# A nanobody against a methyltransferase domain-containing protein

The starting design is a 112-residue nanobody (VHH) modelled against a patch of helices and an adjoining loop on its target, a methyltransferase domain-containing protein. All structures and binding changes described here are computed, and none is confirmed by measurement.

Target sequence: MLVDTSSRSNAAELMDNFDLKGEILIDALNKIAKINQLLGGNQITIKGIKELIKNHKFNGPLKIADLGCGNGDMLRKVKAFALKQGLSVELTGIDANPFTIEQAKKQSAGDPDIRYKTIDIFEQTEQADEYDVILCTLTLHHFKDHEILLLLHRLHQQSHLGIVINDLHRSKIAYYLFKVICFLFQLNEMSRQDGLTSILRGFKRKDLELFSVKLGIKTYLIKWKWAFRYQWIIRTYEQR

Starting nanobody: EVQLVESGGGLVQAGGSLRLSCVASGITIGKRILAWYRQPPGNERDWVATIAENIILYADSVKGRFTVSRDNAKNTLYLQMNSLEPEDTATYYCWDSKKKIWGQGTLVTVSS

Backbone model:
Amino acid sequence: MLVDTSSRSNAAELMDNFDLKGEILIDALNKIAKINQLLGGNQITIKGIKELIKNHKFNGPLKIADLGCGNGDMLRKVKAFALKQGLSVELTGIDANPFTIEQAKKQSAGDPDIRYKTIDIFEQTEQADEYDVILCTLTLHHFKDHEILLLLHRLHQQSHLGIVINDLHRSKIAYYLFKVICFLFQLNEMSRQDGLTSILRGFKRKDLELFSVKLGIKTYLIKWKWAFRYQWIIRTYEQR
Amino acid sequence: EVQLVESGGGLVQAGGSLRLSCVASGITIGKRILAWYRQPPGNERDWVATIAENIILYADSVKGRFTVSRDNAKNTLYLQMNSLEPEDTATYYCWDSKKKIWGQGTLVTVSS
């Protein structure tokens, strides 16, 4: 009767298809951005950035990358935050889907501080770009555990200050609340299944702690945040 | 053209050892993220191990028993499998992350 949340689901989502194109992708990207904004999810990531930079002096612009940037909504929010704080920034959005990057460029047109790159994170490059802070918002749950381990290993090497992860809590309560919301607002079957699958691919605290142990990551914070999110802040500067 | 050719599979009794080889052409393996996967009969491919320049990761089911290594001079990726169990029976595949290319596979059968 009750859904099984003892381990992470391996079920596929439509958003896991890097070749997905067209109006369906555009609608999904815009809905994801709007839902994240309405639930205050962008503040979870922004507070993580504040934590990483709070005792650090910068001689130039703060370099921030957003892995799995979607339509660029998080980076545009980070730019707004930076303007309010008087911070100079260089913002880079990274996504494996070239159509997604095209949409992000359109929605960020005219901002010289925001750039986008189409990169499959599992491809090797001769010279990986380095950043001060790397963001991973609602992205990590799309990957299998071993892919997460490889991804985090690489991001750890690419970041000078740290990584801010903001992702879903795998919870029976969240699962059934989302089902009720889908019924009440009559969301289409594809959106309902993708949302339920995303929750089941989400994390418990023990999952994130195990990833840290397997990677030898010693300096990190894990906090639960409403609505059914984990904020995972990994500091990389203490390992030098 | 990138090609990956696995070899070294066969029949072995439980507790035995095998070493699989994956010979690469068209790439230099020392700079690549490469992986071993296995497909048990009638099942999906399961991840076994990944080797990158600075890290090697193993599935929990094989950790301590399997060892990945590479020989850059021979452009060959190895999988040393020790303490084999019947559950290790599968077709083993080498995979290149950049080109997303699989080898043809090599069958390993572990008898009880």
């Amino acid at each position: 009767m009750l859904v099984d949340t003892s381990s992470r689901s391996n079920a596929a989502e439509l958003m896991d298809n890097f070749d997905l194109k067209g109006e369906i992708l555009i609608d999904a990207l815009n809905k994801i951005a709007k839902i994240n904004q309405l639930l205050g999810g962008n503040q979870i990531t922004i507070k993580g950035i504040k934590e990483l930079i709070k005792n650090h002096k910068f001689n130039g612009p703060l370099k921030i990358a957003d892995l799995g940037c979607g339509n660029g909504d998080m980076l545009r929010k980070v730019k707004a935050f930076a303007l309010k704080q008087g911070l100079s920034v260089e913002l880079t959005g990274i996504d494996a889907n070239p159509f997604t990057i095209e949409q992000a460029k359109k929605q960020s047109a005219g901002d010289p501080d925001i750039r986008y790159k189409t990169i499959d994170i599992f491809e090797q490059t001769e010279q990986a770009d380095e950043y001060d802070v790397i963001l991973c918002t609602l992205t990590l749950h799309h990957f299998k555990d071993h892919e997460i381990l490889l991804l985090l290993h690489r991001l750890h090497q690419q970041s000078h200050l740290g990584i801010v992860i903001n992702d879903l809590h795998r919870s029976k309560i969240a699962y059934y609340l989302f089902k009720v919301i889908c019924f009440l607002f009559q969301l289409n079957e594809m959106s309902r299944q993708d949302g339920l699958t995303s929750i089941l691919r989400g994390f418990k605290r023990k999952d994130l702690e195990l990833f840290s142990v397997k990677l030898g990551i010693k300096t990190y914070l894990i906090k639960w945040k409403w609505a059914f999110r984990y904020q995972w802040i990994i500091r990389t500067y203490e390992q030098r | 053209e990138v090609q990956l050719v696995e070899s070294g599979g066969g029949l072995v009794q439980a507790g035995g050892s095998l070493r699989l080889s994956c010979v690469a052409s068209g790439i230099t393996i020392g700079k690549r993220i490469l992986a071993w996967y296995r497909q048990p009969p009638g099942n999906e491919r399961d991840w076994v191990a990944t080797i990158a320049e600075n890290i090697i990761l193993y599935a929990d089911s094989v950790k301590g028993r399997f060892t990945v290594s590479r020989d850059n001079a021979k452009n060959t990726l190895y999988l040393q499998m020790n303490s084999l169990e019947p559950e290790d029976t599968a077709t083993y595949y080498c995979w290149d992350s950049k080109k997303k290319i699989w080898g043809q596979g090599t069958l390993v059968t572990v008898s009880s």

Numbering is sequential along each chain and follows no antibody scheme. In CDR1, K31 and R32 form backbone hydrogen bonds to target Q124, while I33 rests against target F122, Q124 and L150. CDR2 meets a target helix, with I55 on H153 and L57 on L149 and L150. In CDR3, S97 hydrogen-bonds to the backbone of target F122, K98 lies against target E123, and K100 forms a salt bridge with target D120. From the framework, W47 touches target H146 and D60 pairs with target K214.

Each candidate is made from, and compared with, the working design, meaning the best design so far.

## 1. R32->W

The first swap evaluated is R32->W, and the candidate is predicted to bind far more loosely than the starting design. In CDR1, R32 makes a backbone hydrogen bond to target Q124. Tryptophan could in principle keep such a bond, but the candidate cannot be placed reliably on the target, so the cause is unresolved. R32 stays.

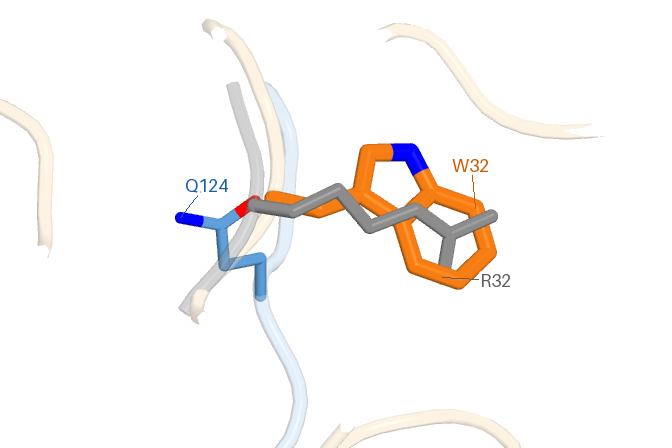
R32->W laid onto the earlier pose near target Q124, with the old side chain gray, the new one orange and target residues blue. Dashes in these pictures mark polar contacts in a single prediction; a bond that most other predictions lack is treated as absent in the text.

## 2. A52->G

Engineered into the working design, A52->G greatly loosens predicted binding. This CDR2 alanine only grazes target L150, yet glycine leaves the binding mode uncertain. So slight a contact hardly explains the loss, and added backbone flexibility may be responsible. The swap is discarded.

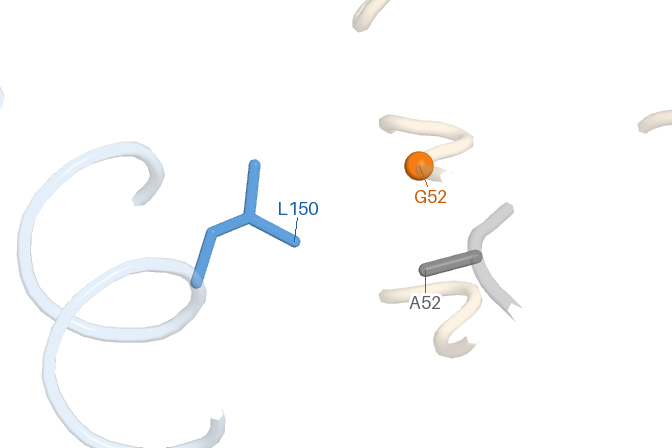
A52->G beside target L150.

## 3. S97->W

Where S97->W is made, predicted affinity climbs. The CDR3 serine's hydrogen bond to the backbone of target F122 gives way to tryptophan packing against target F122 and E147. The broad indole ring reaches both loop and helix, which plausibly outweighs the lost bond. W97 enters the working design.

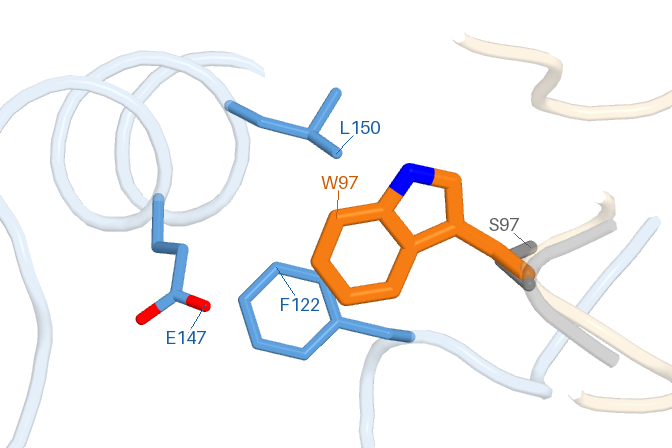
S97->W with target F122, E147 and L150.

## 4. E53->F

E53->F is expected to strongly disfavor complex formation. At this stage E53, in CDR2, has no persistent contact with the target, and the phenylalanine candidate finds no convincing placement. The contacts offer no explanation, and glutamate is retained.

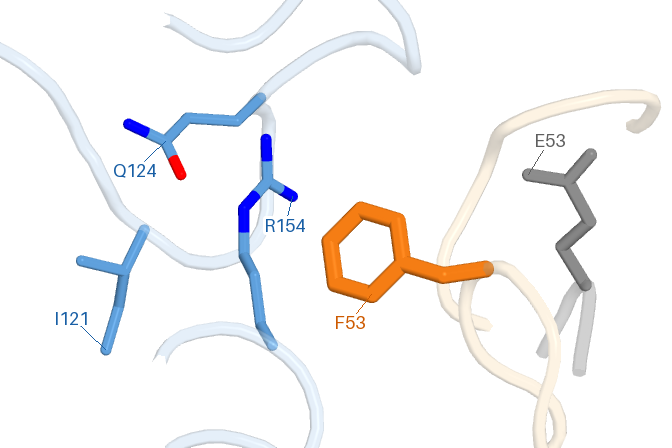
E53->F with target I121, Q124 and R154.

## 5. I33->P

Computed affinity following I33->P turns out higher. In the working design, I33 of CDR1 lies against target L150 and R154, whereas proline keeps only L150. Elsewhere, binder T50 meets target L150 as binder L57 leaves it, E53 gains a backbone hydrogen bond to target H153, and W97 reaches target H146.

Because proline restricts the backbone, it may hold CDR1 in a shape that seats the neighbouring loops better. P33 is carried forward.

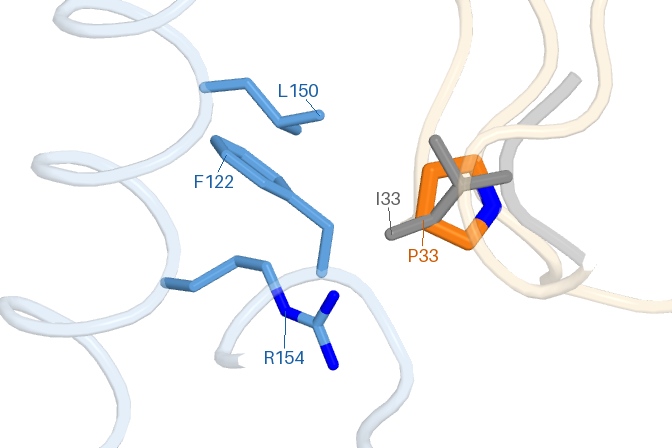
I33->P with target F122, L150 and R154.

## 6. E53->F

For E53->F, now made alongside P33, binding is expected to fall steeply. Here E53 has a backbone hydrogen bond to target H153, and phenylalanine again yields no dependable complex. Since the swap also fares poorly before that bond appears, losing it is unlikely to be the whole cause. The working design is unchanged.

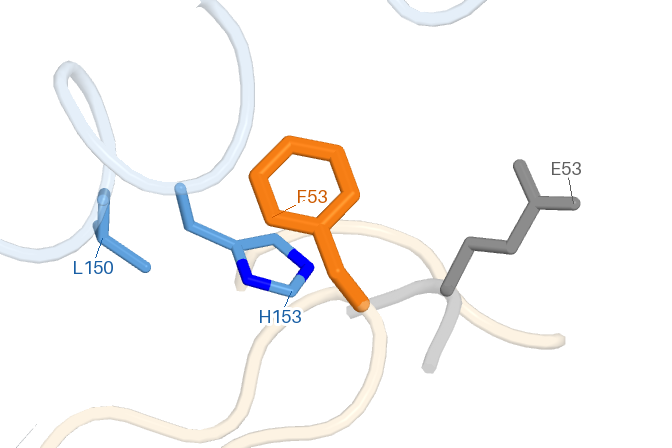
E53->F with target L150 and H153.

## 7. K98->N

With K98->N under evaluation, the result is a tighter predicted binder than the working design. The CDR3 lysine lies along target E123 and T125. Asparagine contacts target E123 and Q124 and hydrogen-bonds to the Q124 backbone, while binder P33 also gains contact with Q124.

A short amide seems well suited to the backbone of this loop, even at the cost of a positive charge beside a glutamate. N98 joins the working design.

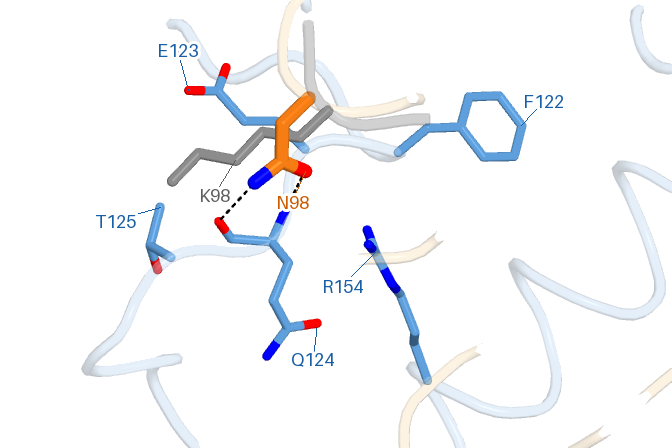
K98->N with target F122, E123, Q124, T125 and R154.

## 8. K100->R

Introduced into the working design, K100->R roughly preserves predicted binding. Both side chains form a salt bridge from CDR3 to target D120, suggesting that the charge matters more than the group carrying it. With no clear gain, K100 stays.

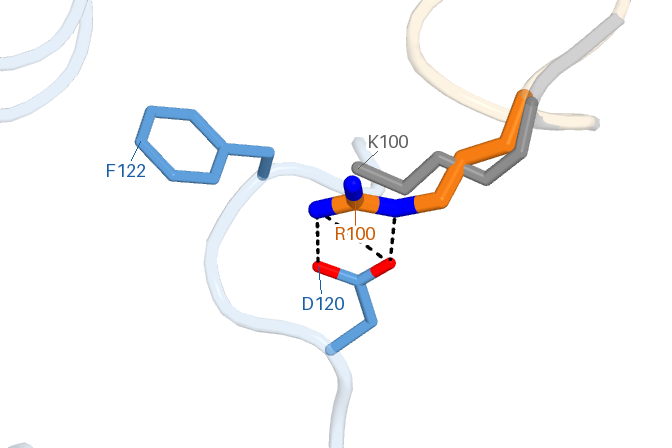
K100->R with target D120 and F122.

## 9. W97->S

Where the reversion W97->S is made, modelled affinity drops sharply. Tryptophan now covers target F122, E147 and L150, while serine reaches only F122. Binder P33 loses target Q124, and the hydrogen bonds from E53 to target H153 and from N98 to target Q124 disappear.

New contacts from binder Y37 and T50 to target H146, and from A52 to target L150, do not compensate. The large ring appears to support the surrounding interface, and W97 is kept.

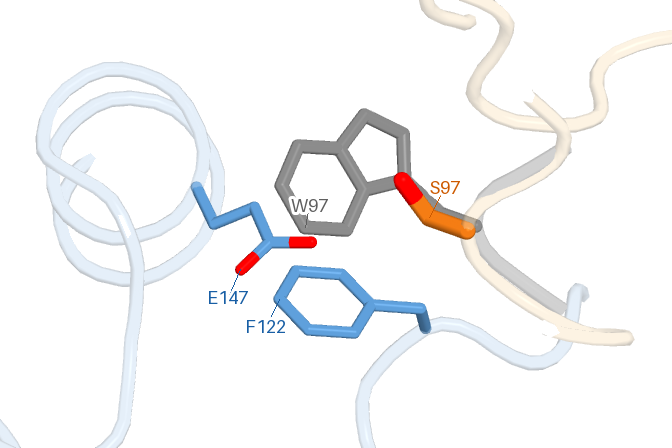
W97->S with target F122 and E147, the old binder laid onto the new pose.

## 10. E53->F

E53->F, this time with N98 present, is predicted to weigh heavily against complex formation. The working design has the backbone hydrogen bond from E53 to target H153, but the candidate has no well-defined position on the target. The same result in three backgrounds points to the swap itself, which is again set aside.

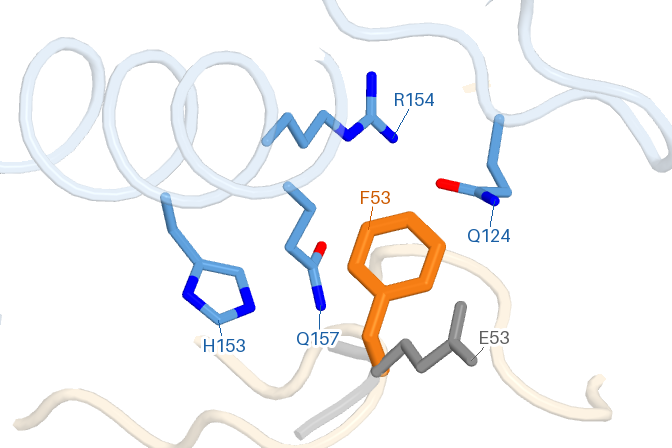
E53->F laid onto the earlier pose, with target Q124, H153, R154 and Q157.

## 11. I55->Y

Predicted affinity following I55->Y turns out much lower. In CDR2, isoleucine sits against target H153, and with tyrosine no trustworthy arrangement emerges. The longer, rigid side chain may be too bulky to fit against the helix. I55 remains.

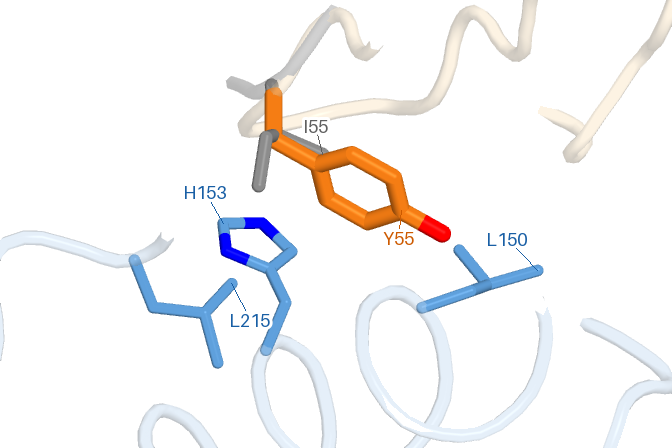
I55->Y laid onto the earlier pose, with target L150, H153 and L215.

## 12. E53->K

For E53->K, binding is expected to fall markedly. The backbone hydrogen bond to target H153 is lost and lysine merely brushes target Q124, although binder Y37 gains packing against target H146.

Lysine and phenylalanine both remove a negative charge near target R154, so electrostatics or a change in CDR2 shape could underlie both results. No salt bridge is seen to support the charge explanation. E53 is kept.

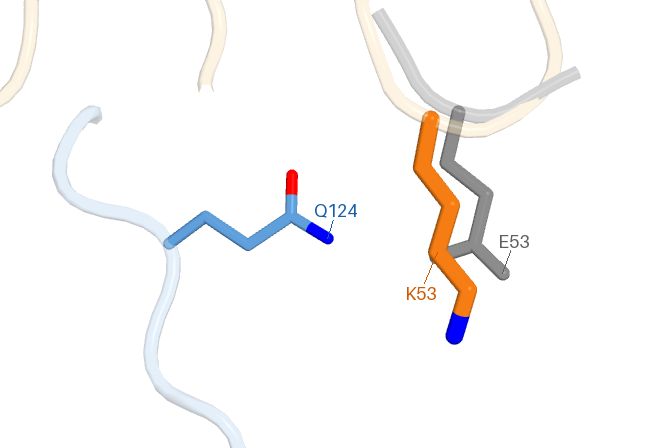
E53->K beside target Q124.

## 13. I55->T

The swap evaluated here is I55->T, and it gives a far looser predicted binder. Threonine still touches target H153, but binder E53 loses its backbone hydrogen bond there and N98 no longer packs against target Q124. Binder Y37 and N54 gain packing against target H146 and Q157, respectively.

Threonine is branched like isoleucine but smaller and more polar. Together with tyrosine, it suggests a preference for a medium-sized hydrophobic side chain, and I55 stays.

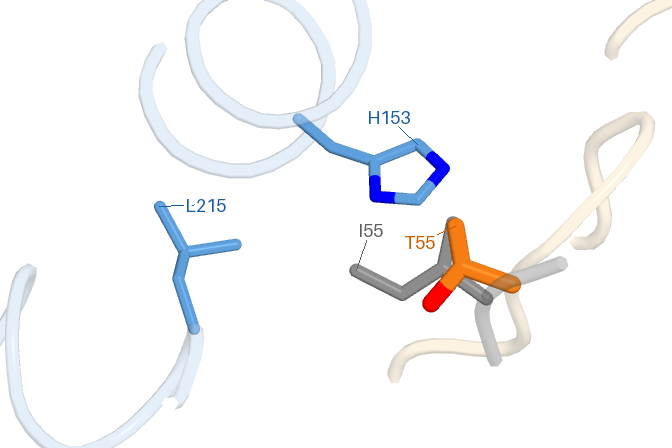
I55->T with target H153 and L215.

## 14. L57->Y

L57->Y is predicted to make complex formation much less favorable. The CDR2 leucine contacts target L149, and tyrosine adds target L215, but the nanobody shifts. Binder P33 leaves target Q124, T50 leaves target L150, and E53 loses its backbone hydrogen bond to target H153. Making room for the ring apparently costs more than the extra contact returns, and L57 is retained.

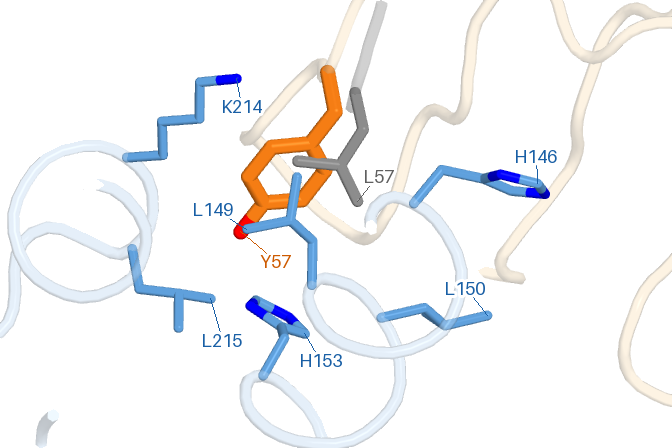
L57->Y with target H146, L149, L150, H153, K214 and L215.

## 15. W97->F

Where W97->F is made, predicted affinity declines. Phenylalanine keeps the CDR3 contacts with target F122 and L150 but misses E147, and binder T50 loses target L150. The penalty is milder than with serine, consistent with a smaller ring doing part of the indole's work. W97 stays.

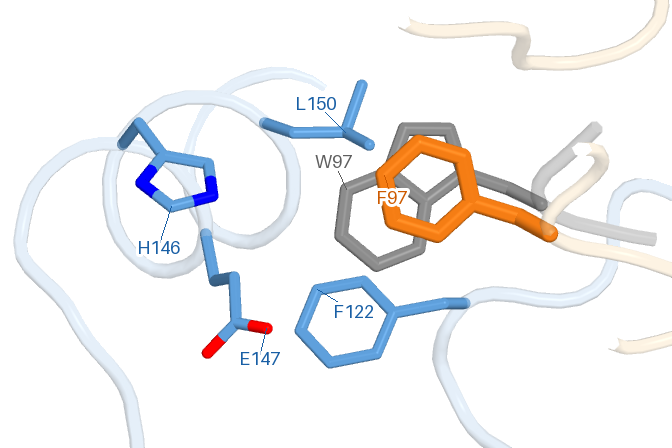
W97->F with target F122, H146, E147 and L150.

## The resulting design and the target's preferences

The best design overall carries I33->P/S97->W/K98->N. It is predicted to bind far better than the starting design, with moderate confidence in the modelled interface.

Final nanobody: EVQLVESGGGLVQAGGSLRLSCVASGITIGKRPLAWYRQPPGNERDWVATIAENIILYADSVKGRFTVSRDNAKNTLYLQMNSLEPEDTATYYCWDWNKKIWGQGTLVTVSS

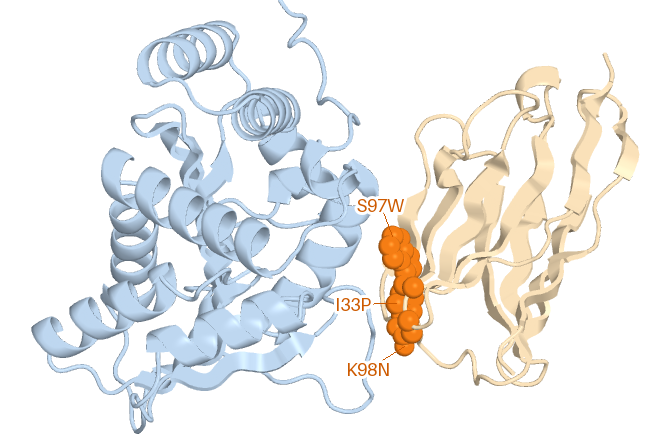
The whole final complex, with the target pale blue, the binder pale orange and the side chains of I33->P/S97->W/K98->N as orange spheres.

The predictions favor a binder that spans the target's loop and neighbouring helix. At binder position 97 they favor a large aromatic side chain covering target F122, E147 and L150, with tryptophan the best of those tried. They also favor proline at 33, against target Q124 and L150, and a short amide at 98 that bonds to the target's Q124 backbone. Either lysine or arginine at 100 can pair with target D120.

Along the helix, the predictions favor medium-sized aliphatic residues at binder positions 55 and 57, against target H153 and L149, together with alanine at 52 and glutamate at 53. The final model also has Y37 and W47 on target H146, T50 on target L150 and D60 paired with target K214, though no swap tests these.

The predictions argue against aromatic replacements at binder positions 32, 53, 55 and 57, glycine at 52, lysine at 53, threonine at 55 and a smaller side chain at 97.